Designing a nanobody against a DUF985 domain-containing protein

The surface this nanobody covers belongs to a DUF985 domain-containing protein from Bacteroidota. It combines a proline-bearing strand and loop, a stretch rich in phenylalanine and glutamate, and the leucine that ends the chain.

Target sequence: MQLLNLLNKYRMNASKLIQELNLQPHPEGGYYKETYRGEPRIKLDNGKERNSSTAIYYMLTNEDKSHFHKVLSDEIWLFHQGETIIIYEIDQHGELVTHLLGINFSKGESPQIVIPKGNWFAAQIESKTGFSLVSCIVAPGFEFEDFILANKQELLSQYSKYHDIISEMSL

Starting nanobody: QVQLVESGGGLVQAGDSLRLSCAASGRTDSIYYMGWFRQAPGKERERVASIWTKQGKTDYADSVKGRFTISRDNAKRTLYLQMNTLKPEDTAVYYCAAVTSSMEMYWGQGTQVTVSS

Modelled complex:
């Protein structure tokens, strides 16, 4: 009874947050809203120009999965509320790093996690129920052309010792 | 500017098939993502199927995997959703969406799909 009441409150809180923050459906699943796009222009190493930074609210639900991808700028994940998010990153040395985004410090969770540009990463909620609300900040600012979705077979070929996670979290 | 117009919705029986179409016009060369979303009464709009236009990868919500197929005809600038083995749970307004490089999201007007038991 008490657990079911908590789960129902969680779902109602997700719907209320979507309404209150005016979130829209996200291409990867879940919901988002861009809240900031800095006016100064920054030139990337490849000669393209981007806004100084971008920020979004992002809600990931238990039914959503951010599959392995990379972006051309650093991405900062900032926890606000809800379930712990697991972020899998393949670092610059080809090693799998598992981040726990949340506020339970005794379990090794961090409320702020940075994914360096060019590193493959994927994310999902640790729990099989509920949601998580975060902010994602990208600097220099995000353009969707910077989003590179991993090819599963190519990623498995490059990082074969992480076969299970890559198979689960890649398209 | 991108304009999206859906068609192909209707009333069908459980087990039937429908094919939705989404005609895109305007500056379609800047589109990096297209997808189908749906919204049932009293629920939030949810992702159904996605196509990453530059890489050609597709993804599906678990509830429709194996039954629905997203595809794109570049020559006709049209996105399709083939919906097979329809269930009453698939009843919703279906929306076509496109996302540009700057994360501008464009929506069609929606097309109603009603599946009776």
């Amino acid at each position: 009874m008490q657990l079911l009441n908590l789960l129902n409150k969680y779902r109602m809180n997700a719907s209320k947050l979507i309404q209150e923050l005016n979130l829209q459906p996200h291409p990867e699943g879940g919901y988002y809203k861009e809240t900031y796009r800095g006016e100064p222009r920054i030139k990337l190493d490849n000669g393209k120009e981007r806004n100084s930074s971008t920020a979004i609210y992002y809600m990931l639900t238990n039914e959503d999965k951010s599959h392995f991808h990379k972006v051309l700028s650093d991405e900062i994940w900032l926890f606000h509320q809800g379930e712990t998010i697991i972020i899998y990153e393949i670092d610059q040395h080809g090693e799998l790093v598992t981040h726990l985004l949340g506020i339970n410090f005794s379990k090794g969770e961090s409320p702020q996690i940075v994914i360096p540009k060019g590193n493959w990463f994927a994310a999902q909620i640790e729990s099989k129920t509920g949601f998580s609300l975060v902010s994602c900040i990208v600097a220099p600012g995000f353009e969707f052309e910077d989003f590179i979705l991993a090819n599963k077979q190519e990623l498995l070929s490059q990082y074969s010792k992480y076969h299970d996670i890559i198979s689960e979290m890649s398209l | 500017q991108v304009q999206l117009v859906e068609s192909g919705g209707g009333l069908v029986q459980a087990g039937d098939s429908l094919r939705l179409s989404c005609a895109a016009s305007g500056r379609t060369d800047s589109i990096y993502y297209m997808g189908w979303f749906r919204q049932a009464p009293g629920k939030e709009r949810e992702r159904v199927a996605s196509i990453w236009t530059k890489q050609g990868k597709t993804d599906y919500a678990d509830s429709v995997k194996g039954r629905f197929t997203i595809s794109r005809d570049n020559a006709k600038r049209t996105l399709y959703l083939q919906m097979n083995t329809l269930k009453p749970e698939d009843t919703a307004v279906y929306y076509c969406a496109a996302v540009t490089s700057s994360m501008e999201m464009y929506w069609g007007q929606g097309t109603q799909v009603t599946v009776s038991s």

All structures and binding outcomes here are inferred by computation rather than measured. Residues are numbered sequentially along each chain, without an antibody numbering scheme. Each variant is made from and compared with the best design so far, and its edits are carried forward only where stated.

Problem: Should K57W with T58I be considered a gain-of-binding variant?

Solution: No, it is predicted to lose binding. In CDR2, binder Lys57 lies against target Leu149 and Leu171 and hydrogen-bonds to the latter's backbone. Tryptophan gives up target Leu171 for Ile148, while binder Ile58 makes no steady contact. Hydrogen bonds to the target's Pro27 backbone also disappear, so the bulky ring may unsettle the wider fit.

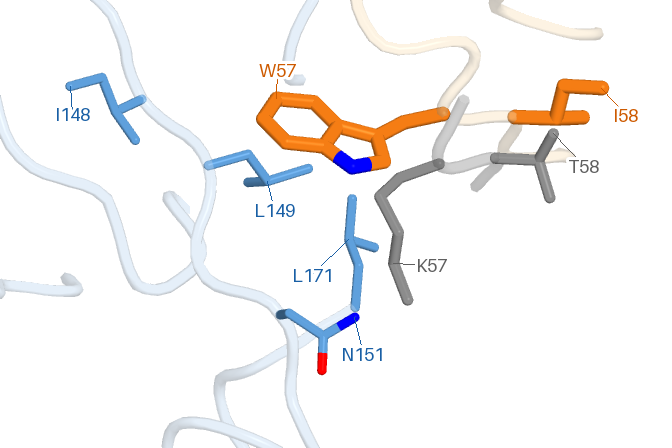
K57W and T58I near target Ile148, Leu149 and Leu171, with old side chains gray, new ones orange and target residues blue. Throughout, dashed lines are the polar contacts of just the one model drawn; the text goes by what most predictions agree on, which may be fewer bonds.

Problem: Is the Y32R, Q55K variant worth synthesizing for tighter binding?

Solution: No, it is expected to bind far worse. Binder Tyr32 in CDR1 rests on target Phe144 and hydrogen-bonds to Glu145, while binder Gln55 in CDR2 bonds to the target's Leu149 backbone. The variant cannot be placed reliably, so what the new positive side chains do is unknown.

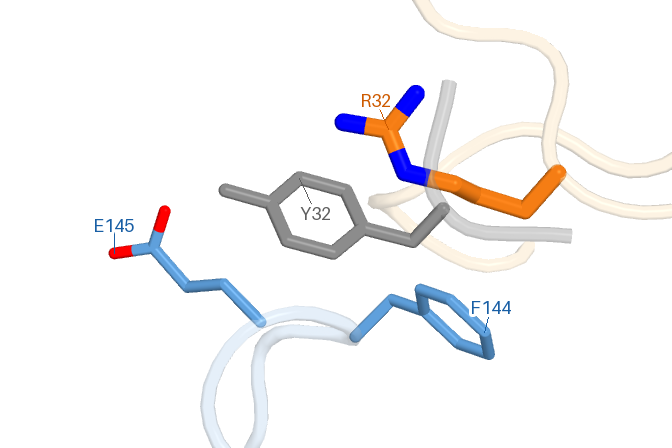
Y32R beside target Phe144 and Glu145.

Problem: Is binding enhanced by Y33R with K57R?

Solution: No, predicted binding is greatly diminished. In CDR1, binder Arg33 gains a salt bridge to target Glu28 but loses tyrosine's hydrogen bond to the Pro27 backbone. Binder Arg57 bonds to the backbone of target Ala150 instead of Leu171. A charge may be a poor substitute for a ring beside target Pro27 and Phe144, although neither edit is tested alone.

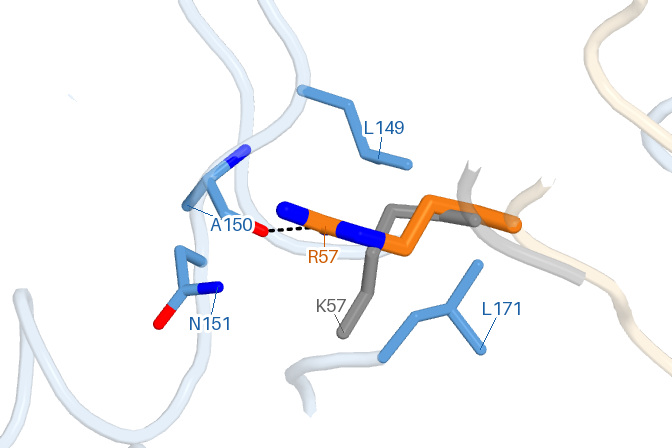
K57R with target Leu149, Ala150, Asn151 and Leu171.

Problem: What do W52I and V99I do to the strength of the complex?

Solution: They are predicted to weaken it. Binder Trp52 in CDR2 spans target Glu28, Phe144, Phe147 and Leu149, whereas isoleucine reaches only Leu149. In CDR3, binder position 99 trades target Phe144 for Pro27. Losing the broad ring over this largely hydrophobic patch is a plausible cause.

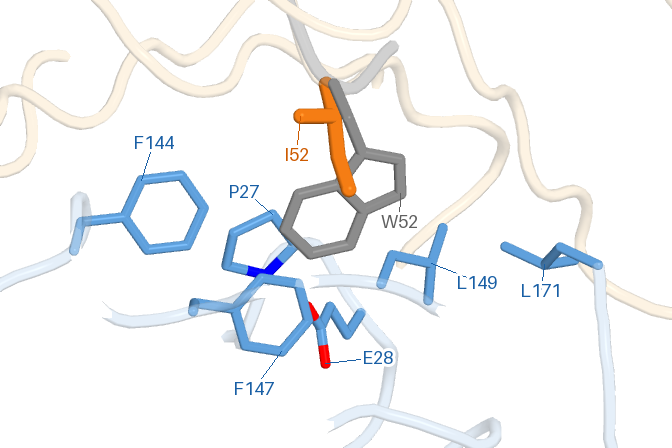
W52I among target Glu28, Phe144, Phe147 and Leu149.

Problem: How do Y32L and S102D alter recognition of the target?

Solution: Modelled recognition worsens sharply. Leucine cannot reproduce the hydrogen bond from binder Tyr32 to target Glu145. Binder Ser102 in CDR3 bonds through its backbone to target Arg37, and aspartate adds a negative charge facing a rather acidic surface. Either might matter, but no dependable structure emerges to show which.

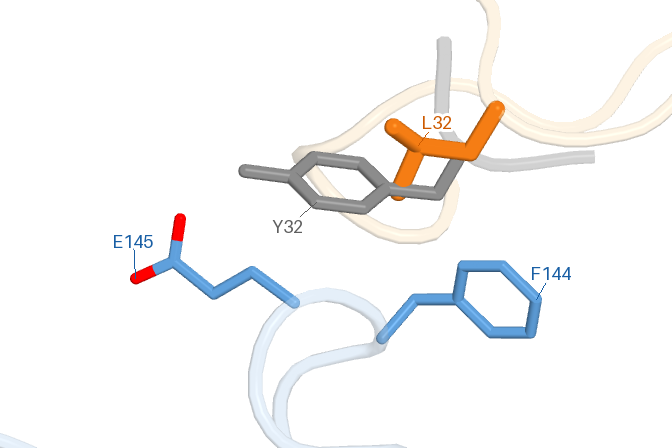
Y32L beside target Phe144 and Glu145.

Problem: Is Y33W with V99W good or bad news for binding?

Solution: Good news: predicted binding rises, and both edits are carried forward. Binder Trp33 keeps tyrosine's packing and backbone hydrogen bond at target Pro27, though it leaves Phe144. Where binder Val99 touches only target Phe144, Trp99 also covers Pro27 and hydrogen-bonds to the target's Tyr32. Large flat rings generally pack well against proline and phenylalanine, which may explain the pair's gain.

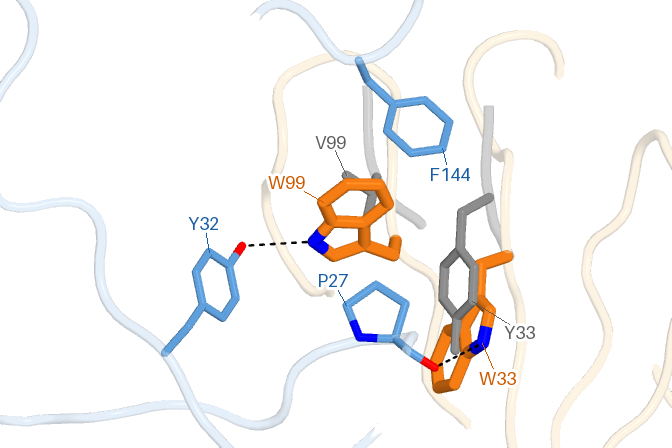
V99W and Y33W with target Pro27, Tyr32 and Phe144.

Problem: Does D59L with M103L count as a gain-of-binding variant?

Solution: No, the computed effect is about neutral. In CDR2, binder Leu59 retains aspartate's contact with target Leu171 and adds Glu28. In CDR3, binder Leu103 keeps methionine's contacts and adds packing against target Tyr32 and Phe144. However, the nanobody shifts and its Trp52 leaves target Pro27 and Phe144, so gains and losses may cancel.

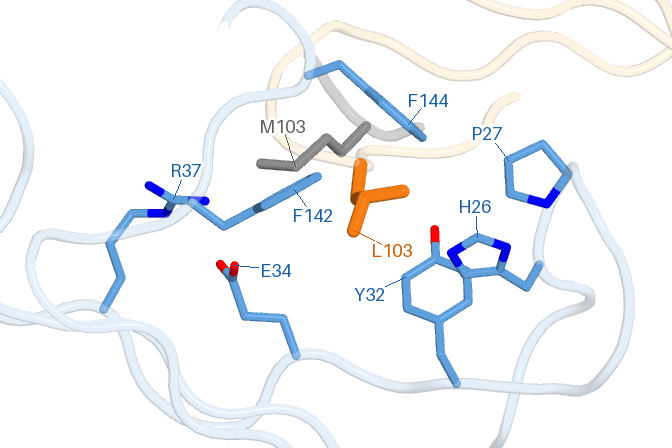
M103L near target Tyr32, Phe142 and Phe144.

Problem: If tighter binding is the goal, is D59G with W99E worth making?

Solution: No, it is predicted to bind much worse. Binder Gly59 only grazes target Leu171, against which aspartate packs. Binder Glu99 keeps the hydrogen bond to target Tyr32 and contact with Phe144, but loses Pro27, and the nanobody shifts. Preserving that bond apparently cannot offset the lost packing.

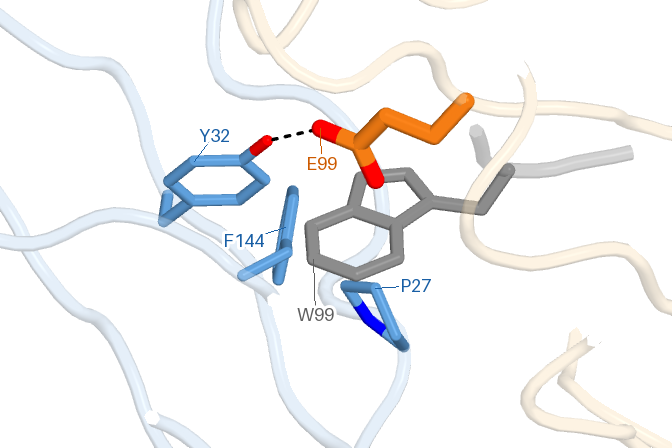
W99E with target Pro27, Tyr32 and Phe144.

Problem: Does the K57Y, M103L variant enhance binding?

Solution: No, modelled binding is diminished. Binder Tyr57 exchanges lysine's hydrogen bond to the target's Leu171 backbone for one to Asn151. Binder Leu103 gains target Phe144 but loses its backbone bond to target Tyr32. Since M103L also appears in a neutral variant, and Trp57 in a weaker one, suspicion leans toward a ring at binder position 57.

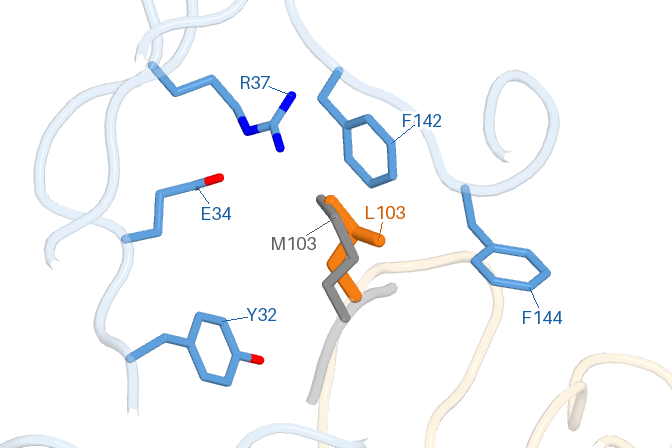
M103L among target Tyr32, Arg37, Phe142 and Phe144.

Problem: What does Y32S with D59G do to the strength of the complex?

Solution: It weakens the modelled complex severely. Binder Ser32 still touches target Phe144, as tyrosine does, while binder Gly59 again scarcely reaches target Leu171. These small contact changes do not explain so large a drop. Glycine might loosen CDR2, as both variants carrying it fare badly.

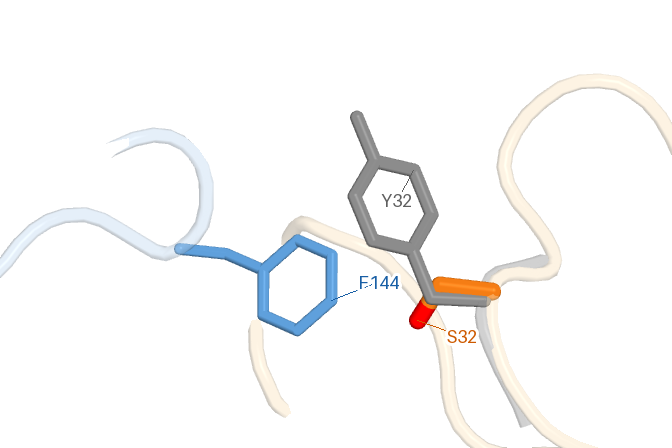
Y32S beside target Phe144.

Problem: How does Q55L with M105L change the way the binder recognises the target?

Solution: Recognition is predicted to become far worse. In the best design so far, binder Gln55 just brushes target Leu149, and binder Met105 in CDR3 rests on target Pro25. No trustworthy arrangement is found with the leucines, leaving the loss unexplained.

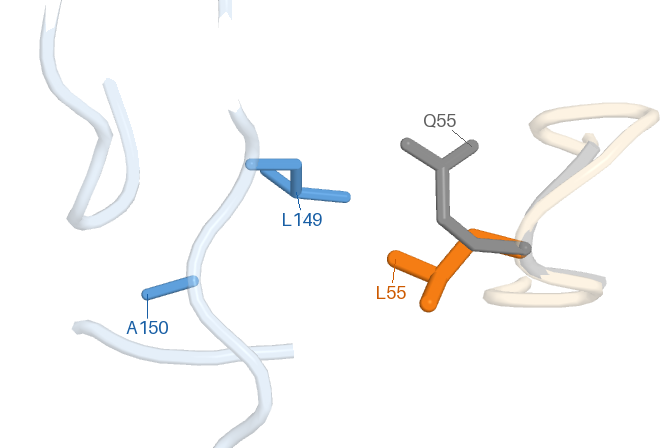
Q55L near target Leu149 and Ala150, with the variant laid onto the earlier design's pose.

Problem: Is K57R with M105E good or bad news for binding?

Solution: Good news: computed binding rises, and both edits are kept. Binder Arg57 retains lysine's bond to the target's Leu171 backbone and adds one to Ala150. As the nanobody shifts, its position 105 leaves target Pro25, and the glutamate hydrogen-bonds to target Tyr32, whose hydroxyl suits a carboxylate. These new bonds may underlie the gain. The result also hints that Y33R is the costly edit in the earlier K57R variant.

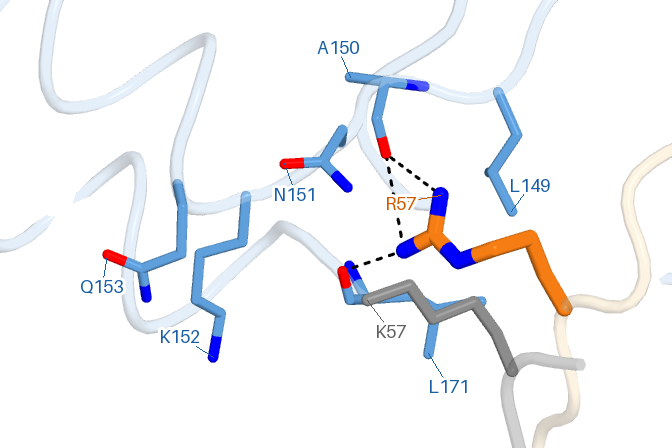
K57R alongside target Leu149, Ala150, Asn151 and Leu171.

Problem: Should W33V with W99I be considered a gain-of-binding variant?

Solution: No, a large loss of binding is predicted. Both binder tryptophans now cover target Pro27 and Phe144, and Trp99 bonds to target Tyr32. The variant has no reliable docked position. Its smaller branched side chains probably cannot fill the same space, and neither can donate a hydrogen bond.

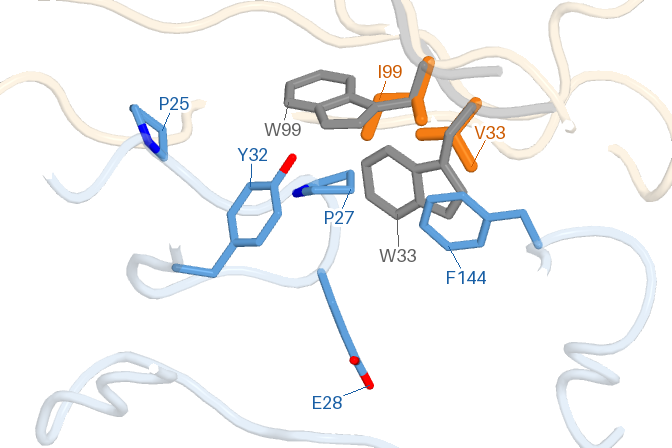
W99I and W33V near target Pro27, Tyr32 and Phe144, with the variant laid onto the earlier design's pose.

Problem: Is the Y32N, R57N variant worth synthesizing for tighter binding?

Solution: Probably not; predicted binding looks about unchanged. Binder Asn32 only skims target Phe144 and Glu145, where tyrosine packs. Binder Asn57 stays on target Leu149 without arginine's backbone bonds. New packing, from binder Gln55 on target Leu149 and binder Met103 on target Glu143, may compensate, or the lost contacts may be dispensable.

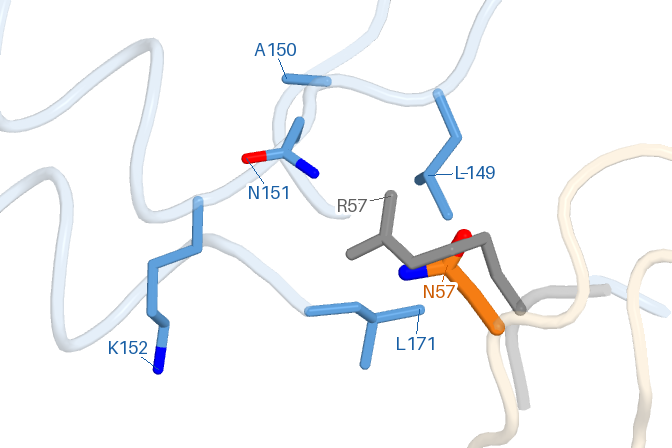
R57N with target Leu149, Ala150 and Leu171.

Problem: Is binding enhanced by W99Y with E105I?

Solution: No, it is expected to fall steeply. Binder Tyr99 still touches target Pro27 and Phe144, but hydrogen-bonds to the target's Pro25 backbone instead of its Tyr32. Binder Ile105 meets target Gln24 and lacks glutamate's bond to target Tyr32. Depriving that tyrosine of these polar partners may contribute to the loss.

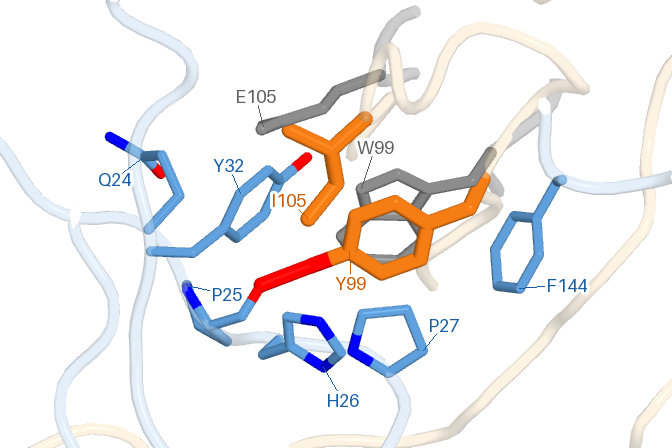
W99Y and E105I among target Gln24, Pro25, Pro27, Tyr32 and Phe144.

Problem: What do W99I and S102W do to the strength of the complex?

Solution: They are predicted to weaken it greatly. The nanobody docks differently, with its Ile99 on target Pro25 rather than Pro27, Phe144 and Tyr32. Binder Trp102 finds no lasting contact, losing the backbone bonds that serine makes to target Arg37 and Glu143. Removing bulk at one site and adding it at another probably spoils the fit of CDR3.

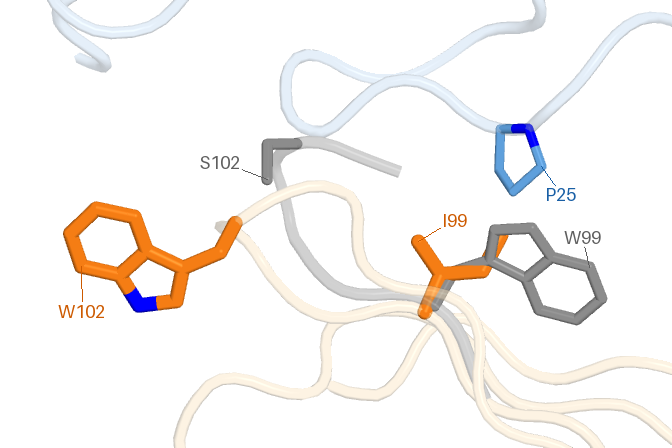
W99I and S102W with target Pro25, the old binder laid onto the new pose.

Problem: How do R57I and S102T alter recognition of the target?

Solution: Modelled recognition improves, and both edits are kept. Binder Ile57 gives up arginine's hydrogen bonds but nestles against target Leu149 and Leu171, a natural match for an aliphatic side chain. Binder Thr102 keeps the backbone bond to target Arg37, loses that to Glu143, and now packs against both. Binder Trp52 also regains target Phe144. Better packing is the likely reason, though the credit cannot be divided between the edits.

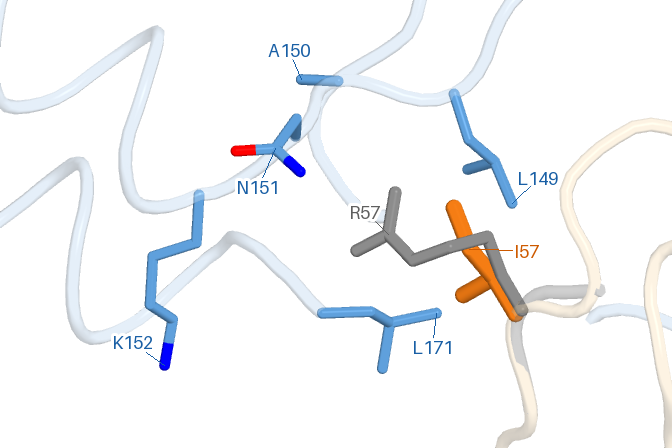
R57I with target Leu149, Ala150 and Leu171.

This variant is the best design overall. It carries Y33W, K57I, V99W, S102T and M105E, has a confidently modelled interface, and is predicted to bind far better than the starting nanobody.

Final nanobody: QVQLVESGGGLVQAGDSLRLSCAASGRTDSIYWMGWFRQAPGKERERVASIWTKQGITDYADSVKGRFTISRDNAKRTLYLQMNTLKPEDTAVYYCAAWTSTMEEYWGQGTQVTVSS

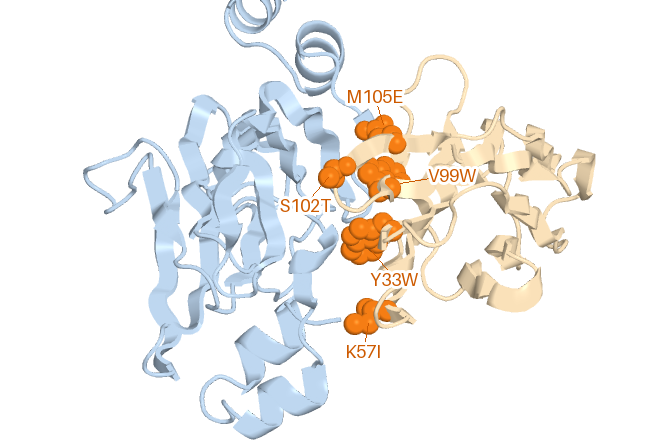
The whole final complex, with the target pale blue, the binder pale orange and side chains that differ from the start as orange spheres.

The predictions favor an aromatic core, with binder Trp33 and Trp99 over target Pro27 and Phe144, and binder Trp52 across target Phe144, Phe147 and Leu149. They also favor hydrogen-bond partners for the target's Tyr32, supplied by binder Trp99 and Glu105. Around this core, the preferred binder has isoleucine at 57 against the target's leucines and a compact threonine at 102 beside target Arg37 and Glu143. The binder's unedited framework residues Phe37, Arg45 and Trp107 cover target Pro25.

Because the edits come in pairs, lessons about single positions remain inferences. Predicted binding falls in every variant that replaces a core tryptophan, or that gives the binder arginine at 33, a ring at 57, glycine at 59, lysine or leucine at 55, or aspartate or tryptophan at 102. Binder position 32 is less clear: asparagine appears tolerated, while arginine, leucine and serine occur only in much weaker variants. Overall, the predictions favor keeping the broad rings at the centre and refining the packing and hydrogen bonds around them.